# Exploring a minibinder interface on a CapF-like protein

The target is a Chitinophagaceae protein annotated as containing the C-terminal domain of CapF, a capsular polysaccharide assembling protein.

Target sequence: MVSVTPVTEIGADARGTTHVFDNDRTGQLMVTYRVAGSVSGRHYHTGRSPHKNPERLVLMSGTAVINWLHIETKATGSCTATAPAIIEIQPLAWHEVVAQTDIAVLELNSLKDGRGDTFNMEGNALY

The binding site lies mostly on strands, which supply N67, W68, L69, K74, A75, T76, G77, W94 and E96. Loops add R42, T73, M121 and E122.

The starting design was a helical minibinder of 91 residues: QSPVTSLVNFTQGTIDRFKAAKGSMSPAQIKEELDFIKALLKLIKKEMGKYSKALATAKAGAKGVGAKRKQLKKDEKKFKDLQKQYKELQQ

Structure prediction before any mutation:
């Protein structure tokens, strides 16, 4: 339900590192910052928008734990993401992102991609 | 694993994290977490009822029914312990 893939490093020098990934998602995207210890998400989508099938996040800095639960089968899991990493979240995976450090995230979707398609654990629409 | 076992384990993990973080949480954060744990407990109860019904209607001697009933009894015991932990956390 949730996968974590390192972003490919292509260079490093005294200034830092450079990483690359292929991206075909256009339009409005989001950049989010979360403080260490915070919990975000706690919802699922059904994948109505292509940008929620899967939901794709780029962890740009820090470390996070993603706890997930499939809302139909009740299967559960936990993944750790260490930046830079791509996190993919499938439809029907209820998920929470627990920041282990301060984190920065590029979300390859926008709020409109979840409009009318964002639900809490009980299945109630959130927006 | 059964849906009930998965939810019990997930809920225990959520409670364990809450216990570790509670001392640094605001009253609003504590309320949100307690509400979430309560929702998880309600979901476990619902899934236990569904699973218990399915096992009650299974054919006599069906493969694995005995083991599934034993696991359900273990999960019911864990659920009651989770409810006790929840009540203690509300103090």
């Amino acid at each position: 339900m949730v996968s974590v893939t390192p972003v490919t490093e292509i260079g490093a020098d005294a200034r830092g590192t450079t990483h690359v990934f292929d991206n075909d998602r256009t339009g409005q995207l989001m950049v989010t910052y979360r403080v260490a210890g915070s919990v975000s998400g706690r919802h699922y989508h059904t994948g109505r928008s292509p940008h929620k099938n899967p939901e794709r996040l780029v962890l740009m800095s820090g470390t996070a734990v993603i706890n997930w639960l499939h809302i139909e089968t009740k299967a559960t899991g936990s993944c750790t993401a260490t930046a830079p990493a791509i996190i993919e979240i499938q439809p029907l995976a209820w998920h929470e992102v627990v920041a282990q450090t301060d984190i920065a995230v590029l979300e390859l979707n926008s709020l409109k991609d979840g409009r009318g398609d964002t639900f809490n654990m009980e299945g109630n629409a959130l927006y | 694993q059964s849906p009930v076992t998965s939810l019990v384990n997930f809920t225990q993990g959520t409670i364990d994290r809450f216990k570790a973080a509670k001392g640094s949480m605001s009253p609003a954060q504590i309320k949100e977490e307690l509400d979430f744990i309560k929702a998880l407990l309600k979901l476990i109860k619902k899934e236990m009822g569904k699973y218990s019904k399915a096992l009650a209607t299974a054919k006599a001697g069906a493969k694995g029914v005995g083991a599934k009933r034993k696991q359900l009894k273990k999960d019911e015991k864990k659920f009651k312990d989770l409810q006790k932990q929840y009540k203690e956390l509300q103090q």

On the binder's helix 1, P3, L7 and F10 rested against the target's strands, and R17 formed a salt bridge with target E96. On helix 2, F36, A39 and L43 lay against the target, while E33 and E47 paired with target R42 and K74, respectively.

Every structure and outcome here came from computational prediction, and none from a laboratory measurement. In each round, a script applied mutations to the baseline, the best design up to that point.

## Helix 1 and the salt bridges

Round 1 tried R17->Y + E33->W and gave a far poorer predicted binder. Y17 lay against target V98 in place of the bridge to E96, and W33 only grazed target V39, R42 and E96. Two charge pairs had been traded for little packing, which probably explained the drop.

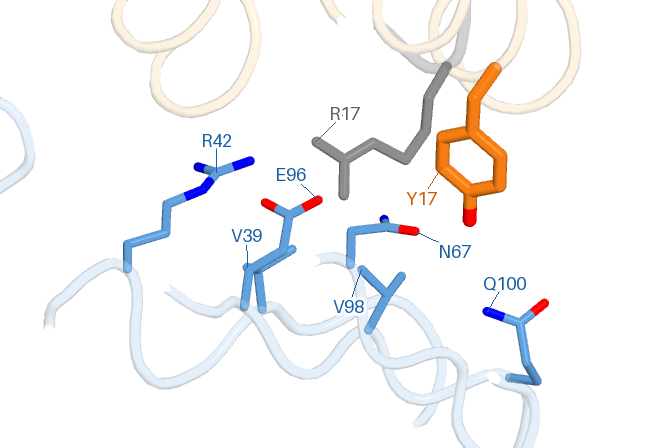
R17->Y near target R42, E96 and V98, with the old side chain in gray, the new one in orange and target residues in blue. Only one of the repeated predictions is pictured each time, with dashes for its possible hydrogen bonds; the description keeps to bonds found in a majority of the models.

With S6->D + F10->V, round 2 also produced a much poorer predicted binder. S6 had only brushed the target, but F10 had spanned target N67, L69, T76 and W94, a patch that valine may be too small to cover. The mutant could not be placed reliably, so its contacts were unknown.

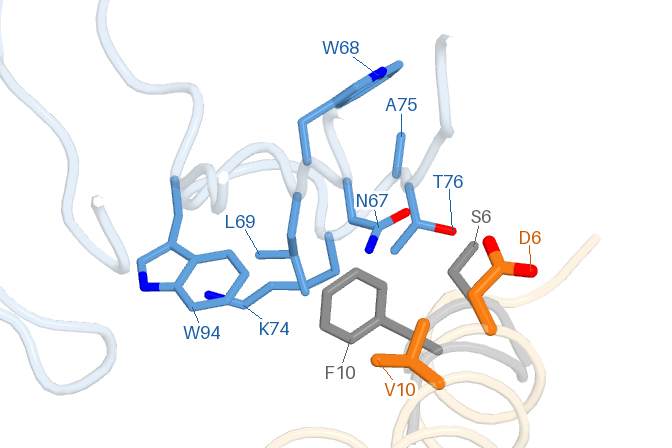
F10->V and S6->D beside target N67, L69, K74, T76 and W94.

In round 3, S6->M + R17->W made the predicted binder far poorer. Methionine added bulk beside target K74, A75 and T76, and tryptophan removed the charge facing E96. Either could have mattered, but the model offered no trustworthy arrangement to inspect.

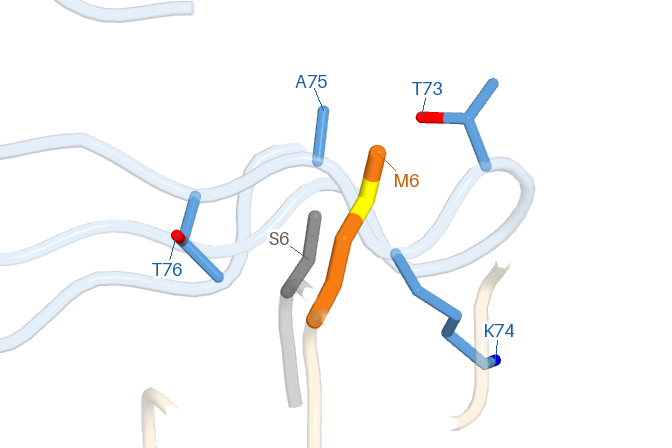
S6->M alongside target T73, K74, A75 and T76.

P3->T + R17->N came in round 4, and the result was a much poorer predicted binder. P3 had leaned on target K74, and asparagine is too short and lacks the charge to reproduce arginine's bridge to E96. Again, the binder's placement was uncertain.

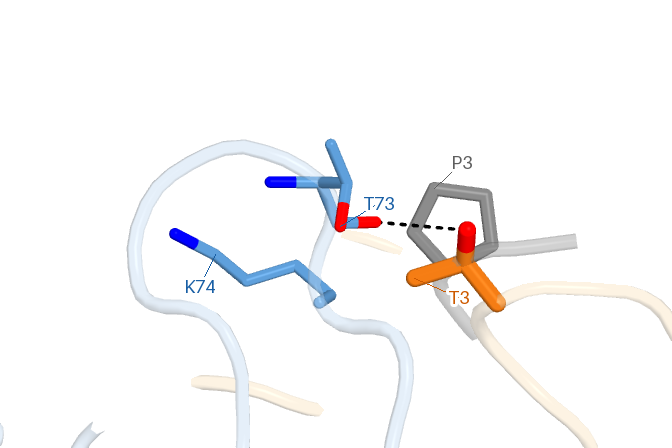
P3->T next to target T73 and K74.

Round 5 combined R17->H + E47->Y, yielding a far poorer predicted binder. H17 gave up target E96 and scarcely reached V98. Y47 still lay against target K74, but a hydrogen bond replaced the salt bridge. Binder S6 gained a hydrogen bond to the K74 backbone, while L7, A39 and L43 lost packing. The neutral hydrogen bonds apparently could not offset those losses.

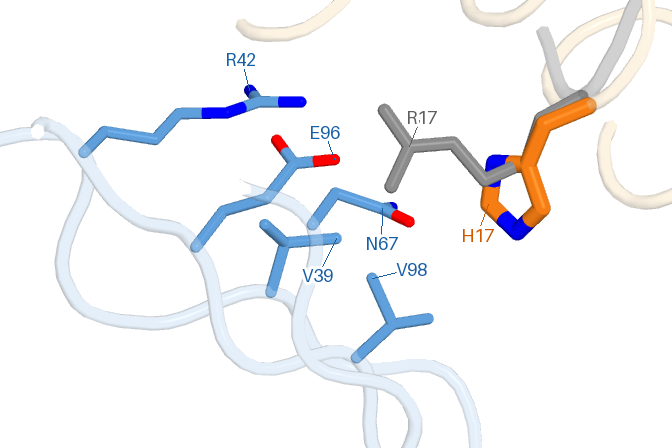
R17->H near target R42, E96 and V98.

The round 6 design, L7->F + F10->N, was a much poorer predicted binder. It enlarged the side chain facing target L69 and K74 while replacing the neighbouring ring with a small polar group. No dependable complex emerged, though asparagine would be an unlikely match for the greasy surfaces of target L69 and W94.

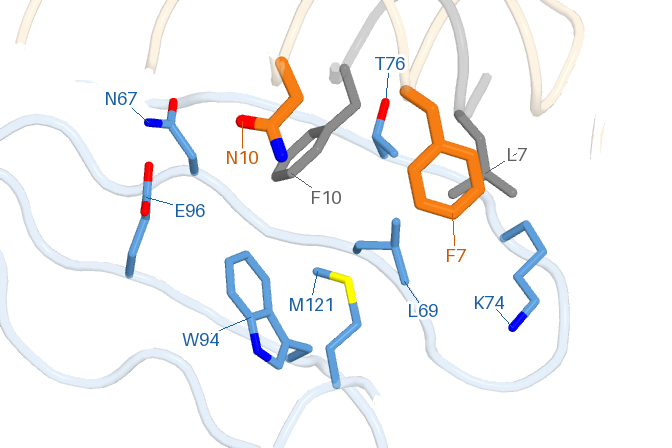
F10->N and L7->F facing target N67, L69, K74, T76 and W94.

Round 7 introduced P3->Y + L7->Y and returned a far poorer predicted binder. Both tyrosines kept the old contacts and added hydrogen bonds, Y3 to the backbone of target E72 and Y7 to K74. Y7 also reached target M121. However, binder F10 lost N67, F36 lost M121 and A39 lost E122, suggesting that the larger rings disturbed the fit around them.

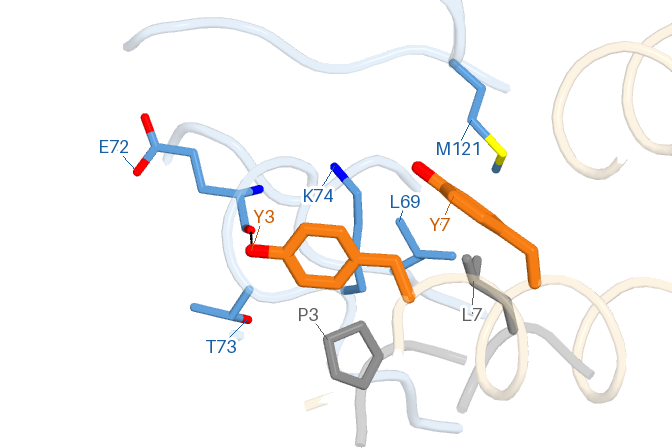
L7->Y and P3->Y around target L69, E72, K74 and M121.

## The scaffold around the binding face

After Y51->V + A62->D in round 8, the design was about as good a predicted binder as the baseline, which stayed in place. Neither position, one in helix 2 and one in a loop, touched the target consistently before or after. Binder L7 lost its contact with target L69 at no evident cost.

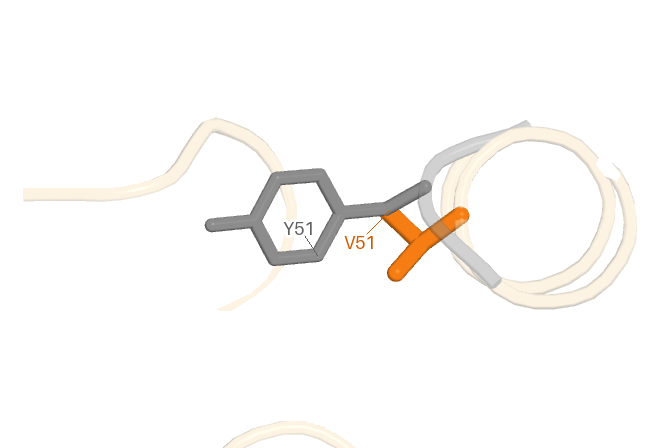
Y51->V, with no target residue near enough to be drawn.

Round 9 brought G13->P + K77->A and a better predicted binder, so both mutations entered the baseline. Neither binder position, in helices 1 and 3 respectively, held a lasting target contact, but F10 now also reached target W68. Proline can bend a helix and might have adjusted the seating of F10, although the contacts did not establish a cause or separate the mutations.

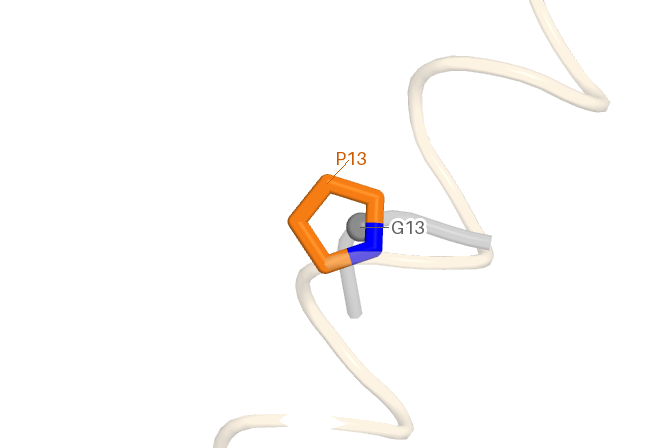
G13->P, with no target residue within drawing range.

## Where helices 1 and 2 meet the target

In round 10, R17->I + L43->A left a far poorer predicted binder. R17 had bridged to target E96 and touched V98, despite lying near the positive R42, and L43 had covered target K74 and M121. Neither shorter replacement kept a steady contact. Binder L7 and F10 also lost packing, and a new bridge from binder K42 to target E122 evidently did not compensate.

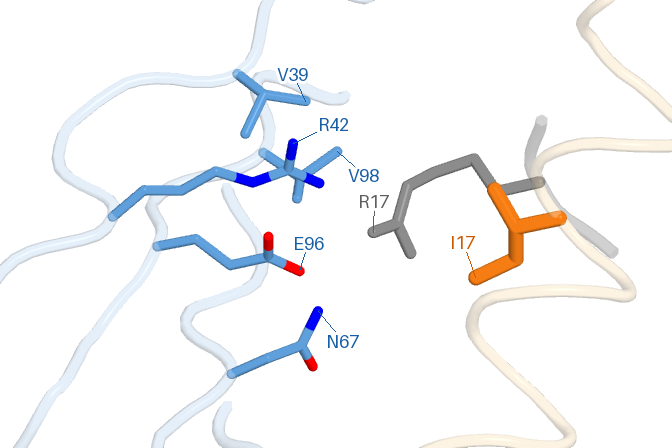
R17->I near target R42, E96 and V98.

A much poorer predicted binder followed from L7->Y + L43->W in round 11. Both leucines had rested on target K74, so two large rings may have crowded the same spot. With no credible placement for the mutant, that remained a guess.

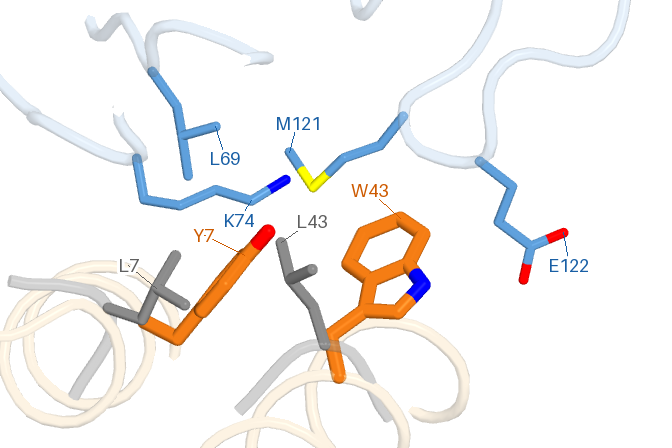
L7->Y and L43->W beside target L69, K74, M121 and E122.

Round 12 paired L7->Y + E33->K, and the predicted binder was far poorer. Y7 kept target L69 but exchanged K74 for M121. K33 put a positive charge beside target R42, plausibly turning attraction into repulsion. The binder shifted, and although its E32 took over the bridge to R42, F10 lost target W68.

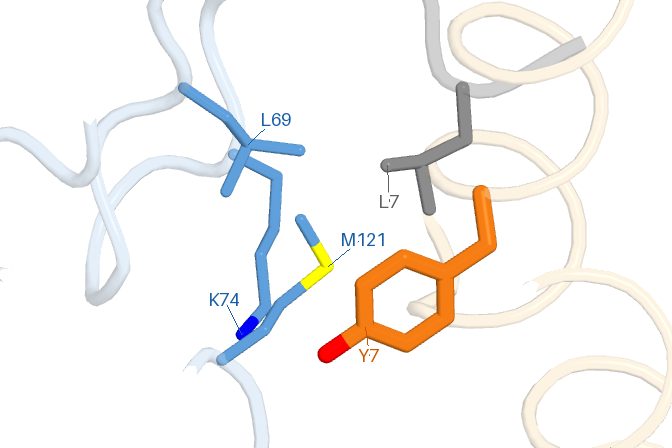
L7->Y among target L69, K74 and M121.

L7->Q + E47->W, in round 13, gave a much poorer predicted binder. The polar Q7 only skimmed target L69 and M121, and W47 lay on target K74 without a charge to pair with it. Binder F10 picked up M121 but lost N67 and W68. Looser packing and the missing salt bridge may both have contributed.

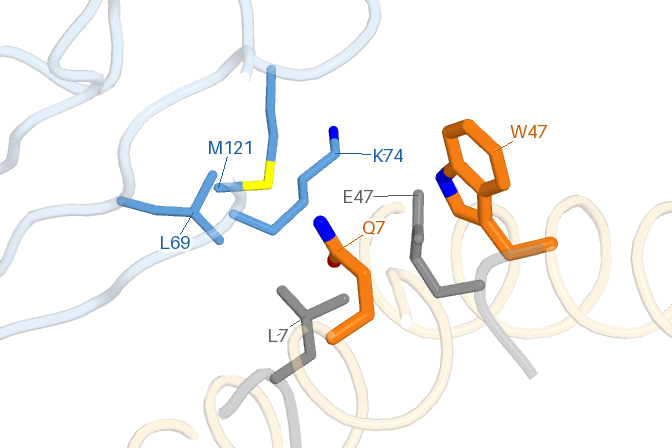
L7->Q and E47->W near target L69, K74 and M121.

For round 14 the mutations were E33->R + L43->Q, which made a far poorer predicted binder. R33 bridged to target E96 but sat near the like-charged R42, even as binder E32 paired with that arginine. Q43 swapped its packing on target K74 and M121 for a hydrogen bond to K74, and binder F36 lost R42. The new polar links seemed not to repay the repulsion and lost packing.

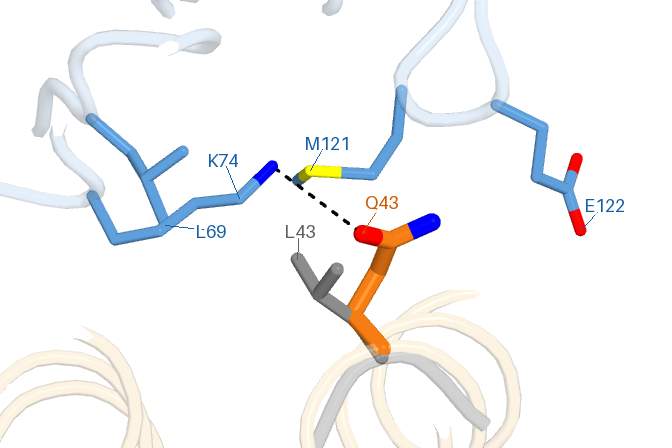
L43->Q close to target K74, M121 and E122.

Round 15 tested F36->L + M48->R, and this better predicted binder became the baseline. L36 kept phenylalanine's contacts with target R42, W94 and M121, while position 48 had no stable contact either way. New salt bridges joined binder E32 to target R42 and binder K42 to target E122. A39 gained target M121, though L43 lost K74. The smaller leucine may have let helix 2 settle more comfortably, but an effect of R48 could not be excluded.

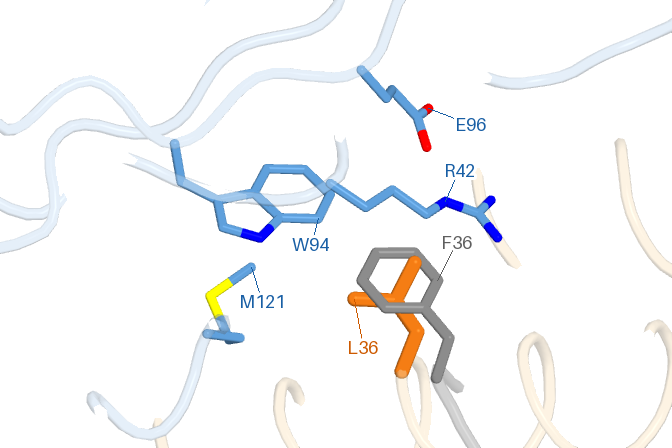
F36->L against target R42, W94, E96 and M121.

With F10->I + A39->M, round 16 yielded a much poorer predicted binder. F10 had covered target N67, W68, L69, T76 and W94, whereas I10 retained only T76. M39 kept target M121 and E122 and added N120, while binder L7 lost K74. Losing the broad aromatic contact was the likeliest cause, though the methionine may have contributed.

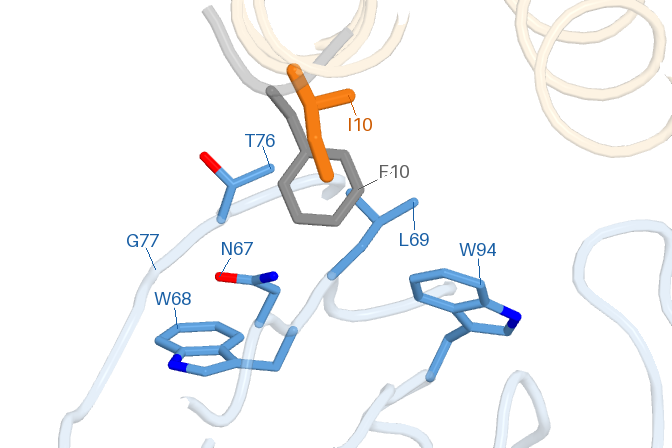
F10->I facing target N67, W68, L69, T76 and W94.

## What the target wants

The best design came from round 15 and carried G13->P + F36->L + M48->R + K77->A. It was a far better predicted binder than the start, with a confidently modelled interface.

Final sequence: QSPVTSLVNFTQPTIDRFKAAKGSMSPAQIKEELDLIKALLKLIKKERGKYSKALATAKAGAKGVGAKRKQLKKDEAKFKDLQKQYKELQQ

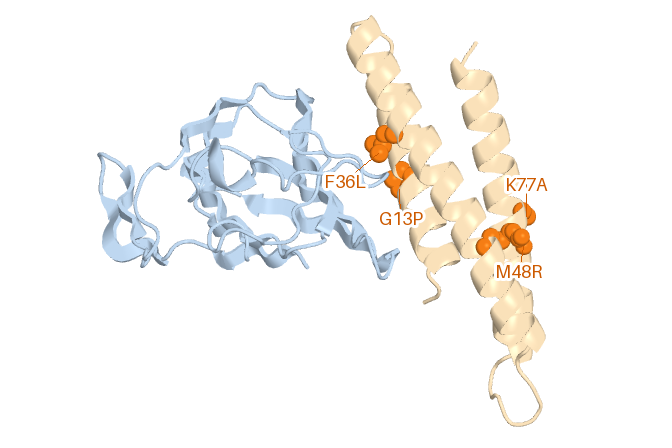
The whole final complex, with the target in pale blue, the binder in pale orange and side chains that differ from the start as orange spheres.

Mutations always came in pairs, so preferences at single positions are inferences. On helix 1, the predictions favor phenylalanine at binder position 10, spread over target N67, W68, L69, T76 and W94, and leucine at 7 against L69 and K74. On helix 2, they favor modest hydrophobic side chains around target M121, supplied by L36, A39, L40 and L43.

Around that core, they favor complementary charges: binder R17 for target E96, binder E32 and E33 for target R42, binder E47 for target K74, and binder K42 for target E122.

The predictions argue against neutralizing 17 or 47, putting a positive charge at 33, shrinking 10, or replacing the leucines at 7 and 43 with bulky rings or polar groups. They favor preserving this pattern while exploring subtler changes within and around the binding helices.